Designing an antibody Fv against a Mor transcription activator domain-containing protein

The target is the Mor transcription activator domain-containing protein from Idiomarina, possibly one domain of it.

Target sequence: MAIVTNSVWERELIAIVGEAGLLKLEDAWGGTYIHIHVTPQPELVEVIGQGAAQALTDEYGSFDIYIPTKLKRMKRNIAIRRDGKNTGVTLEALAAKYRLSTRRIKDILRETYDYNT

Starting antibody Fv, VH and VL: VH: QVQLVQSGAEVKKPGSSVKVSCKASGGNFRRQALSWVRQAPGQGLEWMGGIIPILGTTNYAQKFQGRVTITADESTSTAYMELSSLRSEDTAVYYCARDVRPYIPDSSYYIPGLDIWGQGTTVTVSS VL: QSALTQPASVSASPGQSITISCTGTSSDVIEYGPVSWYQQHPGKAPKLLIFDASYRASGVSHRFSGSKSGNTASLTISGLQAEDEADYYCSSSRGGLTLVFGTGTKVTVL

Predicted starting complex, target first:
């Protein structure tokens, strides 16, 4: 699955840890800040591997960085659109499954992916 | 580890200027944004201004506009704050401190918090 | 320059919880601003506890928590200990390279 984003921060992260690395960061810490120590920490290495952990540490050691949730939202919205093609699926069923309002489900079914906004 | 080390205490006469240095060690200086904060004896914290060193972009609190100049030298990882036309009420401890988040080019900037502080520089203004 | 308003002092016994409020003169400074909280012991530089309203800085005890609602931000210290006796400052910003501090709160542990 290709990840497309215009977020400056997400592009910076992808350039450092790759798309797979960013998804792993989001699974572990999405929606929070994590502290990047001045040396690669075992917990970070376990999540994204030694090479990506070293690269992230070299660039952002000592800082706290925000881990986005945009890739998870893109994957969720793709799944909603796929499910929405099934015969007999209602907006209410999708809203319940994905824990969103029916208005938000309708908007997602009409939107393109979060590509340029 | 990352440290901010400031220049030593100064005793100054009214009407003169003081220039305080703040040397960063450890970490990636090109990602740092720095603030200067002062504290008069028995008083609270007062933000004076800040700098994004890689851009040279500065901003100053209105109270200090025209009297304060903040600069940085990326080659030495050092920021400077100069306060001119000193008065007795400028007697304070002057701190440098950095933004907890890295500077990211072309993104919206704001200061969510200052996590690393220098040790402080006492400036005494007396006749 | 405007300051954020904090109570001058708060006191409680060890083991109790306290909450320190921080209120701006305009809702766009607190409600939409990146509130941070600092602890300062006498003669020491301030220490960041909470940044961006609710995120605990690295190495800070989970006894410290931050929140905000409307034009008021709050720092809560649970399980109060003797070493928590210090001055506490909030700060926020309307954005960009700018910051304003609160008036400060002295916490006394009885």
């Amino acid at each position: 699955m290709a990840i497309v984003t215009n977020s400056v921060w997400e592009r910076e992260l992808i350039a450092i840890v790759g798309e797979a690395g960013l998804l792993k960061l989001e699974d572990a810490w999405g929606g929070t800040y994590i502290h990047i120590h001045v040396t690669p920490q075992p917990e970070l290495v376990e999540v994204i591997g030694q090479g990506a952990a070293q690269a992230l540490t070299d660039e952002y050691g000592s800082f706290d960085i925000y881990i986005p949730t945009k890739l998870k939202r893109m994957k969720r919205n793709i799944a909603i659109r796929r499910d929405g093609k099934n015969t007999g699926v209602t907006l209410e069923a999708l809203a319940a499954k994905y824990r969103l309002s029916t208005r938000r489900i309708k908007d997602i079914l009409r939107e393109t992916y979060d590509y340029n906004t | 580890q990352v440290q901010l080390v400031q220049s030593g205490a100064e005793v100054k006469k009214p009407g003169s200027s003081v220039k305080v240095s703040c040397k960063a060690s450890g970490g990636n200086f090109r990602r740092q944004a720095l603030s200067w904060v002062r504290q008069a004896p028995g008083q609270g914290l007062e933000w004076m201004g800040g700098i994004i060193p890689i851009l040279g972009t500065t901003n100053y609190a209105q109270k200090f506009q025209g009297r304060v100049t903040i600069t940085a030298d990326e080659s030495t990882s050092t920021a400077y704050m100069e306060l001119s036309s000193l008065r007795s009420e400028d007697t304070a401890v002057y701190y440098c401190a950095r933004d907890v988040r890295p500077y990211i080019p072309d993104s919206s900037y704001y200061i969510p918090g200052l996590d690393i502080w220098g040790q402080g520089t006492t400036v005494t203004v007396s006749s | 320059q405007s300051a954020l308003t904090q109570p001058a002092s708060v006191s409680a016994s060890p083991g109790q919880s306290i909450t320190i409020s921080c209120t701006g003169t305009s809702s766009d400074v607190i409600e939409y601003g990146p509130v941070s909280w600092y602890q300062q012991h006498p003669g020491k530089a301030p220490k960041l506890l909470i940044f961006d309203a609710s995120y605990r800085a690295s190495g800070v005890s989970h006894r410290f928590s931050g929140s905000k609602s409307g034009n008021t931000a709050s720092l809560t210290i649970s399980g109060l200990q003797a070493e928590d006796e210090a001055d506490y400052y909030c700060s926020s910003s309307r954005g960009g390279l700018t910051l304003v501090f609160g008036t400060g709160t002295k916490v006394t542990v009885l």

Every structure and every outcome below was computed from models and interface scores; nothing was measured at the bench. Residues are numbered sequentially along each chain, not by an antibody numbering scheme.

1. The combined P102N and P105L (VH) and Y55S (VL) substitution was predicted to reduce affinity for the target by a wide margin. Pro102, in CDR-H3, had packed against the target's Tyr60, Phe63 and Ile65, a largely greasy patch. Pro105, further along the same loop, only grazed the target's Val8. In CDR-L2, Tyr55 had lain against Thr32 and Tyr33 of the target, with its side chain hydrogen-bonded to the backbone of Gly31. The model could not place the new side chains reliably, so their contacts are unknown. One likely factor is that serine is too small to replace the broad ring of Tyr55, but the three mutations were never separated. The starting design remained the incumbent.

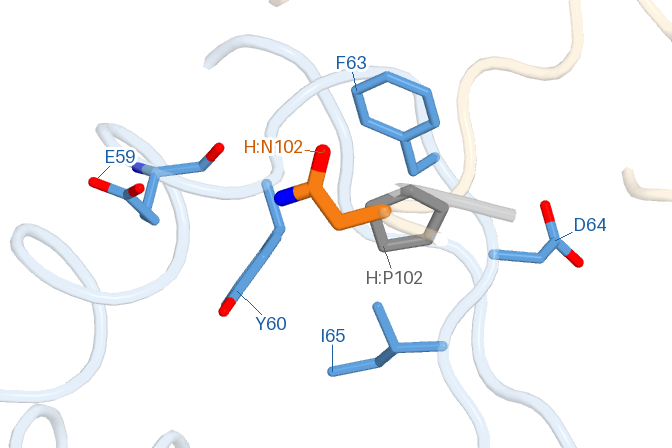
Close-up of P102N in VH, laid onto the earlier design's pose, with the old side chain in gray, the new one in orange and target residues Glu59, Tyr60, Phe63, Asp64 and Ile65 in blue. In every panel, a dashed line is a polar contact in that particular model; the text counts only contacts that most of the models share.

2. Affinity for the target after N28Y, D99N and P102K, all in VH: much reduced, according to the prediction. Asn28, in CDR-H1, had used its side chain to hydrogen-bond to the backbone of the target's Glu59. Asp99 in CDR-H3 made only slight contact with Phe63, while Pro102 again covered Tyr60, Phe63 and Ile65. No trustworthy placement emerged for any of the replacements. Lysine probably suited the Pro102 site poorly, since it brings a long, charged chain to a mostly nonpolar patch. How much the other two changes contributed cannot be told, and the starting design was kept.

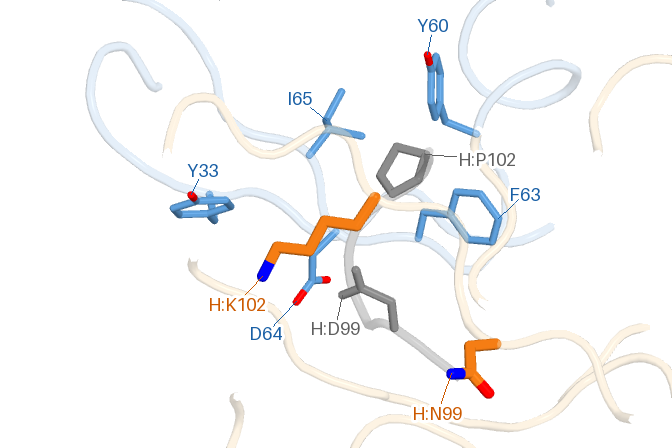
Close-up of P102K and D99N in VH, with target residues Tyr33, Tyr60, Phe63, Asp64 and Ile65.

3. The way I see it, D99E and P102L in VH with F51M in VL was a heavy predicted loss for binding. This time the residue entering position 102 was greasy, as the patch formed by the target's Tyr60, Phe63 and Ile65 might seem to invite. Asp99 kept its negative charge as glutamate, one carbon longer. Phe51, a VL framework residue beside CDR-L2, had packed on the target's Tyr33 and Asp64, and methionine replaced its ring with a flexible chain. The new contacts could not be modelled with confidence. Leucine is nonpolar but lacks proline's rigid ring, which may be part of what position 102 supplies. The incumbent was still the starting design.

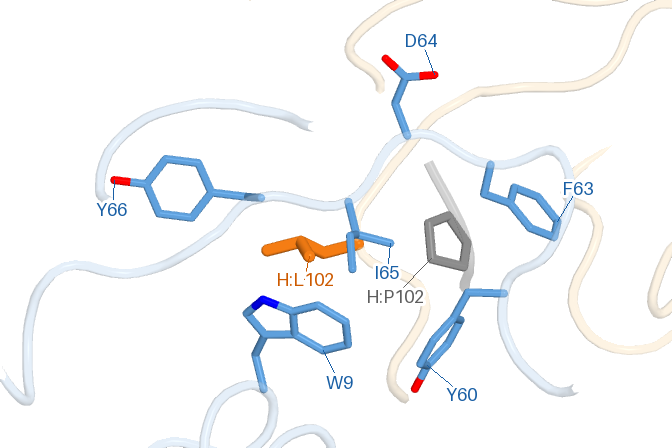
Close-up of P102L in VH, laid onto the earlier design's pose, with target residues Trp9, Tyr60, Phe63, Asp64, Ile65 and Tyr66.

4. For binding to the target, D99N (VH) with F51L (VL) was predicted to be harmful, though less drastically than the designs before it. Pro102 was left alone here. Asp99 had barely reached the target's Phe63, so its contacts offer little explanation. Phe51 had the larger role, resting against Tyr33 and Asp64 of the target. Leucine is greasy too, but it has no aromatic ring to set against Tyr33, and that may have mattered. The pose was too uncertain to show what either new residue did. The starting design stayed in place.

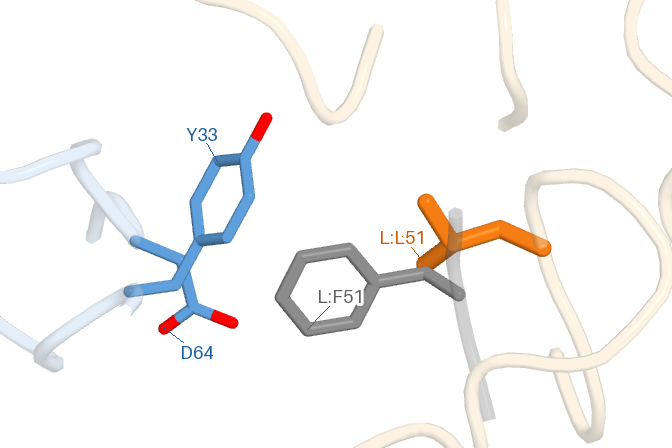
Close-up of F51L in VL, with target residues Tyr33 and Asp64.

5. Should Q32G (VH) and Y55H (VL) be made together, recognition of the target was predicted to deteriorate badly. Gln32, in CDR-H1, had packed on the target's Phe63, and glycine has no side chain with which to do so. Tyr55 had combined packing on Thr32 and Tyr33 with a hydrogen bond to the backbone of Gly31. Histidine is aromatic, but its ring is smaller and more polar, so it probably made a poorer partner for Tyr33. With no dependable pose, this remains a guess, and the pair cannot be split. Neither mutation was carried forward.

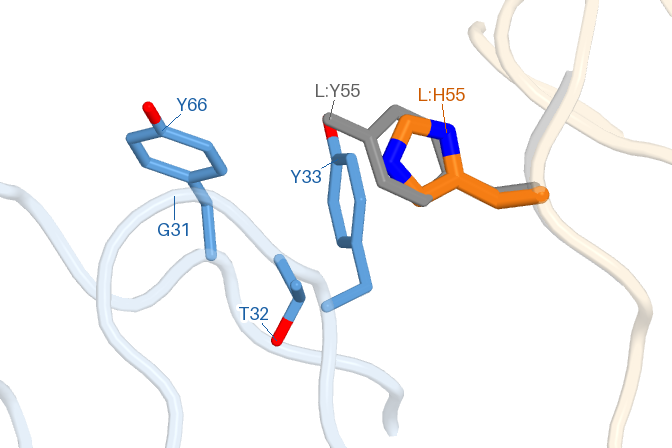
Close-up of Y55H in VL, laid onto the earlier design's pose, with target residues Gly31, Thr32, Tyr33 and Tyr66.

6. Binder with R31H and P105I, both in VH: predicted to be a stronger hit than the incumbent. Arg31, in CDR-H1, had formed salt bridges with the target's Glu12 and Glu59, hydrogen-bonded to Tyr60, and packed on Glu59, Tyr60 and Phe63. His31 kept the packing on all three and hydrogen-bonded to Glu59, but the salt bridges were gone. Ile105 in CDR-H3 grazed Val8 just as the proline had. On paper the contacts look thinner, so they do not explain the gain, and the two mutations were not tested apart. Both were carried forward in the new incumbent.

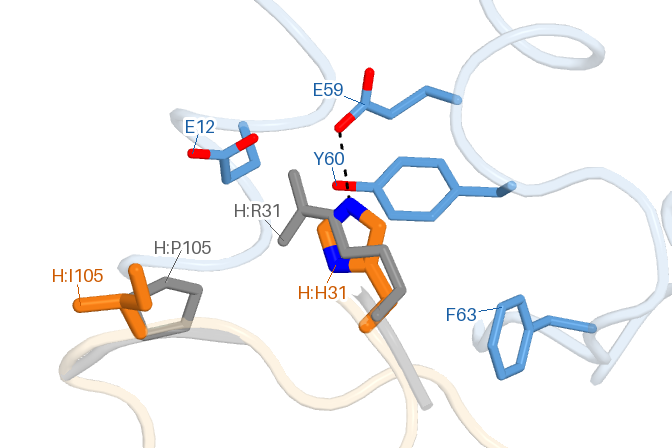
Close-up of R31H and P105I in VH, with target residues Glu12, Glu59, Tyr60 and Phe63.

7. The H31Y and P102R substitution, both in VH, was predicted to reduce affinity for the target severely. The newly gained His31 had been hydrogen-bonding to Glu59 and packing on Glu59, Tyr60 and Phe63. Tyrosine is bulkier and cannot carry a positive charge. At position 102, arginine replaced the proline that sat against Tyr60, Phe63 and Ile65. Neither new side chain could be positioned with confidence. Placing a long, charged residue against that mostly nonpolar patch is a plausible cause, but tyrosine at 31 may have contributed. The incumbent kept His31 and Pro102.

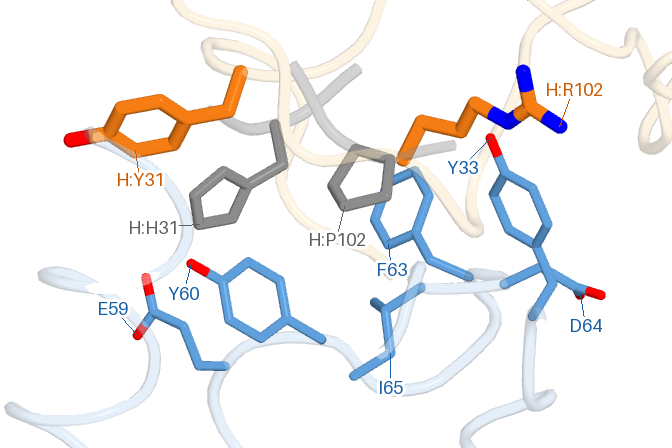
Close-up of P102R and H31Y in VH, laid onto the earlier design's pose, with target residues Tyr33, Glu59, Tyr60, Phe63, Asp64 and Ile65.

8. Affinity for the target after P102R (VH) and D52S (VL): strongly reduced in the prediction. The same arginine was now paired with a change in CDR-L2, where Asp52 had hydrogen-bonded to the target's Tyr33. Serine can also form hydrogen bonds, but it is shorter and uncharged, so it may not have kept that link. The model gave no reliable view of either replacement. Because P102R had already appeared in a failing pair, it is a natural suspect, yet neither pair isolates it. The incumbent was unchanged.

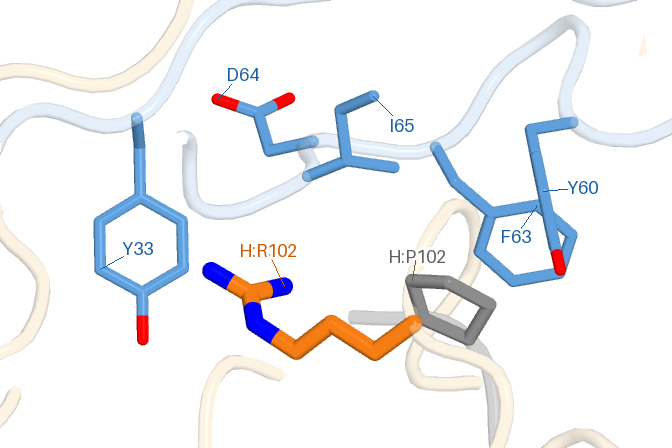
Close-up of P102R in VH, laid onto the earlier design's pose, with target residues Tyr33, Tyr60, Phe63, Asp64 and Ile65.

9. The way I see it, R98Y, D106H and S107G, all in CDR-H3 of VH, made for a large predicted loss in binding. Arg98 had been a busy residue: its side chain hydrogen-bonded to both the backbone and the side chain of the target's Ser62, and it packed on Ser62 and Phe63. Asp106 only brushed Val8, and Ser107 had no lasting contact with the target. Tyrosine can form hydrogen bonds, but it lacks arginine's long, charged chain and may not have satisfied Ser62 in the same way. The new pose was unclear, so the other two mutations cannot be excused. All three were dropped.

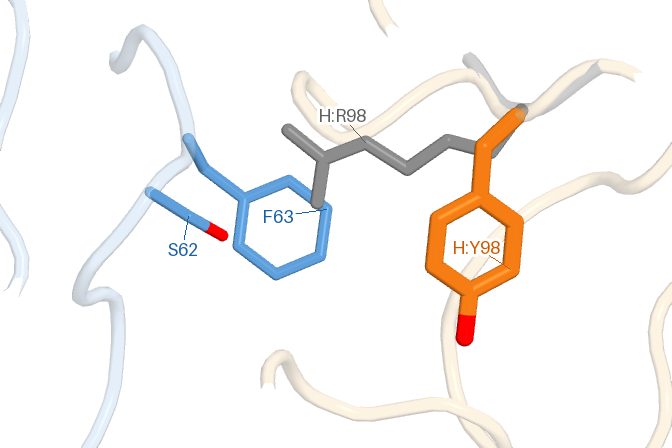
Close-up of R98Y in VH, laid onto the earlier design's pose, with target residues Ser62 and Phe63.

10. For binding to the target, P102M and D106M, both in VH, were predicted to be very harmful. Methionine is nonpolar, so at position 102 it could in principle have suited the target's Tyr60, Phe63 and Ile65. At position 106 it replaced an aspartate that made only marginal contact with Val8. No convincing placement was found for either one. Methionine is far more flexible than proline, and that loss of rigidity in CDR-H3 may have been costly. The incumbent kept both original residues.

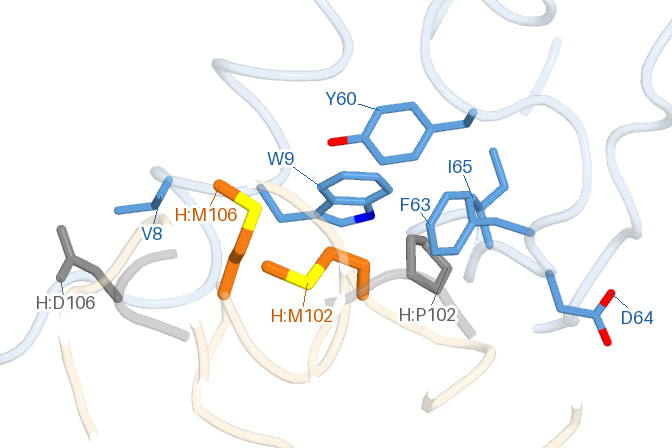
Close-up of P102M and D106M in VH, with target residues Val8, Trp9, Tyr60, Phe63, Asp64 and Ile65.

11. Should N28D and R98I be made in VH, recognition of the target was predicted to deteriorate sharply. Asn28 had been hydrogen-bonded to the backbone of the target's Glu59, and aspartate put a negative charge in that neighborhood. Arg98 had held Ser62 through hydrogen bonds to its backbone and side chain, while also packing on Ser62 and Phe63. An isoleucine side chain cannot form hydrogen bonds at all, so that hold on Ser62 was probably lost. The pose was not firm enough to confirm it, nor to divide the blame. The incumbent carried on with Asn28 and Arg98.

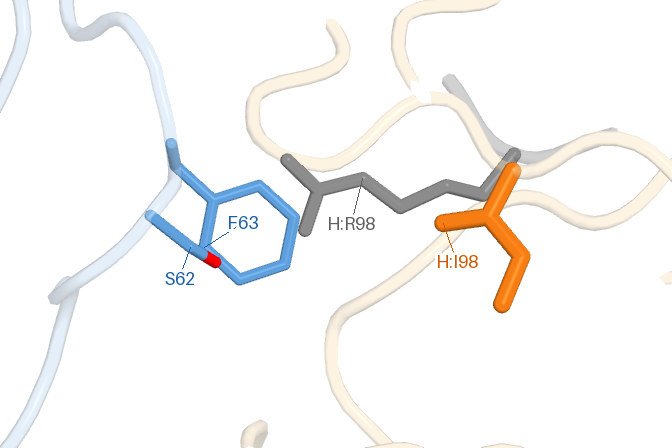
Close-up of R98I in VH, laid onto the earlier design's pose, with target residues Ser62 and Phe63.

12. Binder with N28K (VH) and Y55F (VL): predicted to be a stronger hit than the incumbent. Lys28 replaced asparagine's hydrogen bond to the backbone of Glu59 with a salt bridge to that residue's side chain, and packed on it as well. In CDR-L2, Tyr55 had been packing on Tyr33 in the incumbent; Phe55 packed on both Thr32 and Tyr33. The pairing of opposite charges at Glu59 offers a sensible reason for the gain, though the greasier ring at position 55 may have helped too. Both mutations joined R31H and P105I in the new incumbent.

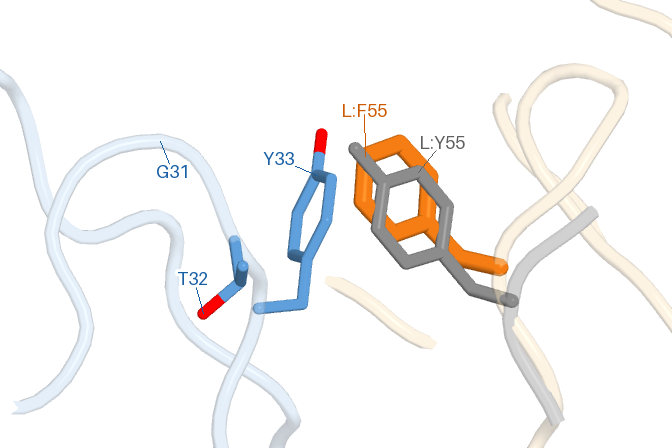
Close-up of Y55F in VL, with target residues Gly31, Thr32 and Tyr33.

13. The K28S (VH) and S58G (VL) substitution was predicted to reduce affinity for the target by a large margin. Lys28 had packed on Glu59 and formed a salt bridge with it, whereas Ser28 made only faint contact with Phe63. Ser58, in CDR-L2, had packed on the target's His35, and glycine kept no steady contact there. The whole binding pose also shifted, and His31 no longer packed on Glu59. Serine is short and uncharged, so losing the attraction to Glu59 probably weakened this edge, but S58G could have played a part. Lys28 and Ser58 were retained.

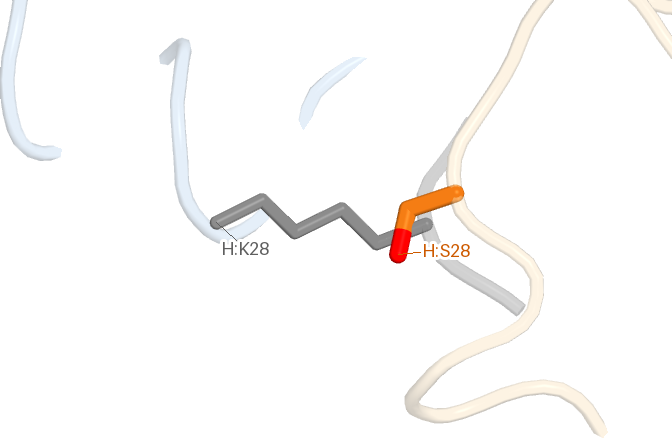
Close-up of K28S in VH, with the old binder laid onto the new pose and no target residue near enough to be drawn.

14. Affinity for the target after V100Q and I104V (VH) and S58P (VL): greatly reduced, by the model's estimate. Val100, in CDR-H3, had shared a backbone-to-backbone hydrogen bond with the target's Asp64 and packed on it. Ile104 had packed on Trp9 and Tyr60, and Ser58 on His35. Replacing isoleucine with valine removes only one carbon, but that leaves less greasy surface to meet Trp9. No reliable pose was available to show which of the three changes did the damage. The incumbent kept all three original residues.

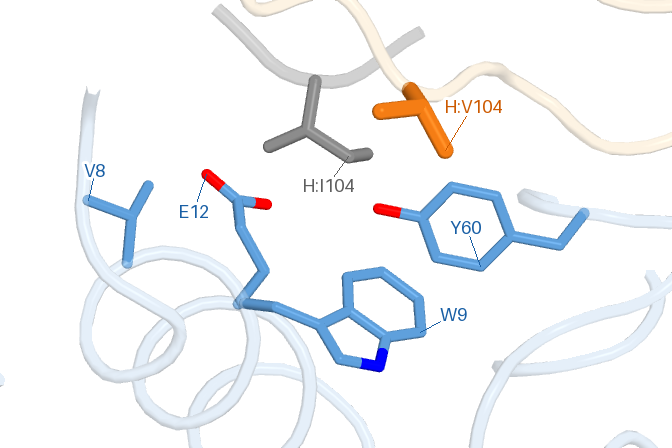
Close-up of I104V in VH, laid onto the earlier design's pose, with target residues Val8, Trp9, Glu12 and Tyr60.

15. The way I see it, Q32A, R101V and P112H, all in VH, were together a predicted gain for binding. Ala32 kept only a light touch on Phe63, where glutamine had packed. In CDR-H3, Arg101 had hydrogen-bonded to Tyr33 and packed on it; Val101 gave up the hydrogen bond but packed on both Tyr33 and Asp64. His112, replacing a proline without steady contact, just reached Tyr33, and Asp52 of VL now packed on that tyrosine too. A small, greasy valine may simply have sat better against the aromatic Tyr33. The three mutations were not separated, and all were carried into the new incumbent.

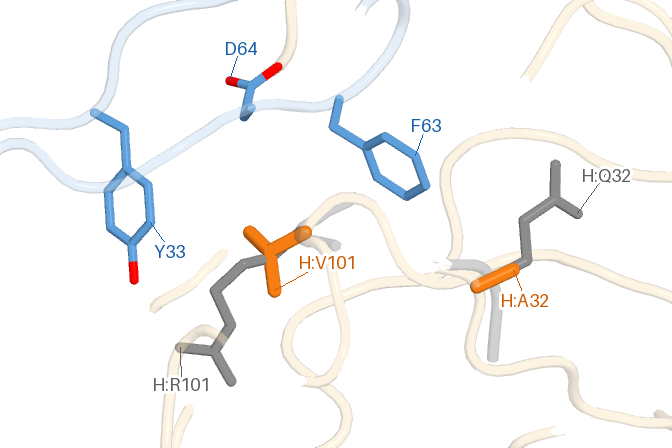
Close-up of R101V and Q32A in VH, with target residues Tyr33, Phe63 and Asp64.

16. For binding to the target, K28Y and V100L, both in VH, were predicted to be harmful, by a clear but not extreme margin. Lys28 had been packing on Glu59 in the incumbent. Tyr28 reached further, packing on Glu59, Gly61 and Phe63. Leu100 preserved both the backbone-to-backbone hydrogen bond with Asp64 and the packing on it. Counted by contacts alone, this design should have held its own, so the contacts do not explain the setback. Neither mutation was kept.

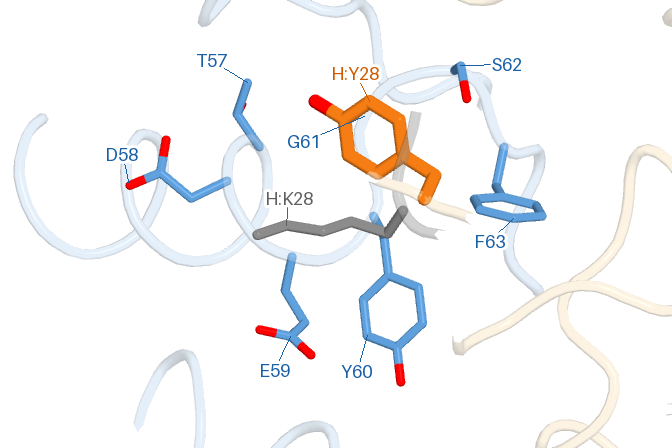
Close-up of K28Y in VH, with target residues Thr57, Asp58, Glu59, Tyr60, Gly61, Ser62 and Phe63.

The best design overall was therefore the one with Q32A, R101V and P112H added to R31H, P105I, N28K and Y55F. It was predicted to bind far better than the starting antibody, with a confidently modelled interface.

Final design, VH and VL: VH: QVQLVQSGAEVKKPGSSVKVSCKASGGKFRHAALSWVRQAPGQGLEWMGGIIPILGTTNYAQKFQGRVTITADESTSTAYMELSSLRSEDTAVYYCARDVVPYIIDSSYYIHGLDIWGQGTTVTVSS VL: QSALTQPASVSASPGQSITISCTGTSSDVIEYGPVSWYQQHPGKAPKLLIFDASFRASGVSHRFSGSKSGNTASLTISGLQAEDEADYYCSSSRGGLTLVFGTGTKVTVL

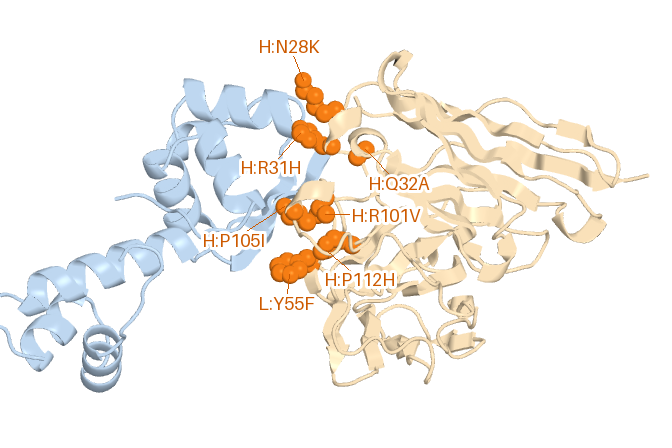
The whole final complex, with the target in pale blue, the binder in pale orange and the side chains that differ from the start shown as orange spheres.

What does this target want from a binder? At the Glu59 edge, the predictions favor CDR-H1 residues that can engage an acid: Lys28, Arg30 and His31 all contact Glu59 in the final model. Aspartate, serine and tyrosine at position 28 all appeared in losing designs, though always with other mutations.

In CDR-H3, Arg98 is worth keeping for its side-chain hydrogen bonds to Ser62; the designs with tyrosine or isoleucine there fared badly. Val100 pairs with Asp64 through its backbone, and neither glutamine nor leucine appeared there in a winning design. Pro102 deserves the most caution. Asparagine, lysine, leucine, arginine and methionine all coincided with large predicted losses, so greasiness alone does not seem to be enough beside Tyr60, Phe63 and Ile65. Nearby, small or branched greasy residues look suitable: Val101 against Tyr33, and Ile104 and Ile105 around Trp9.

On the VL side, Tyr33 appears to favor aromatic neighbors. Phe51 and Phe55 both pack on it, while methionine or leucine at 51, and serine or histidine at 55, came with losses. Asp52 adds a hydrogen bond to Tyr33, and Ser58 covers His35, so both are best left alone.

Nearly all of these lessons come from mutations made in groups, so they are leads rather than rules. The most useful next step would be to test the changes at positions 28, 31, 55 and 101 one at a time.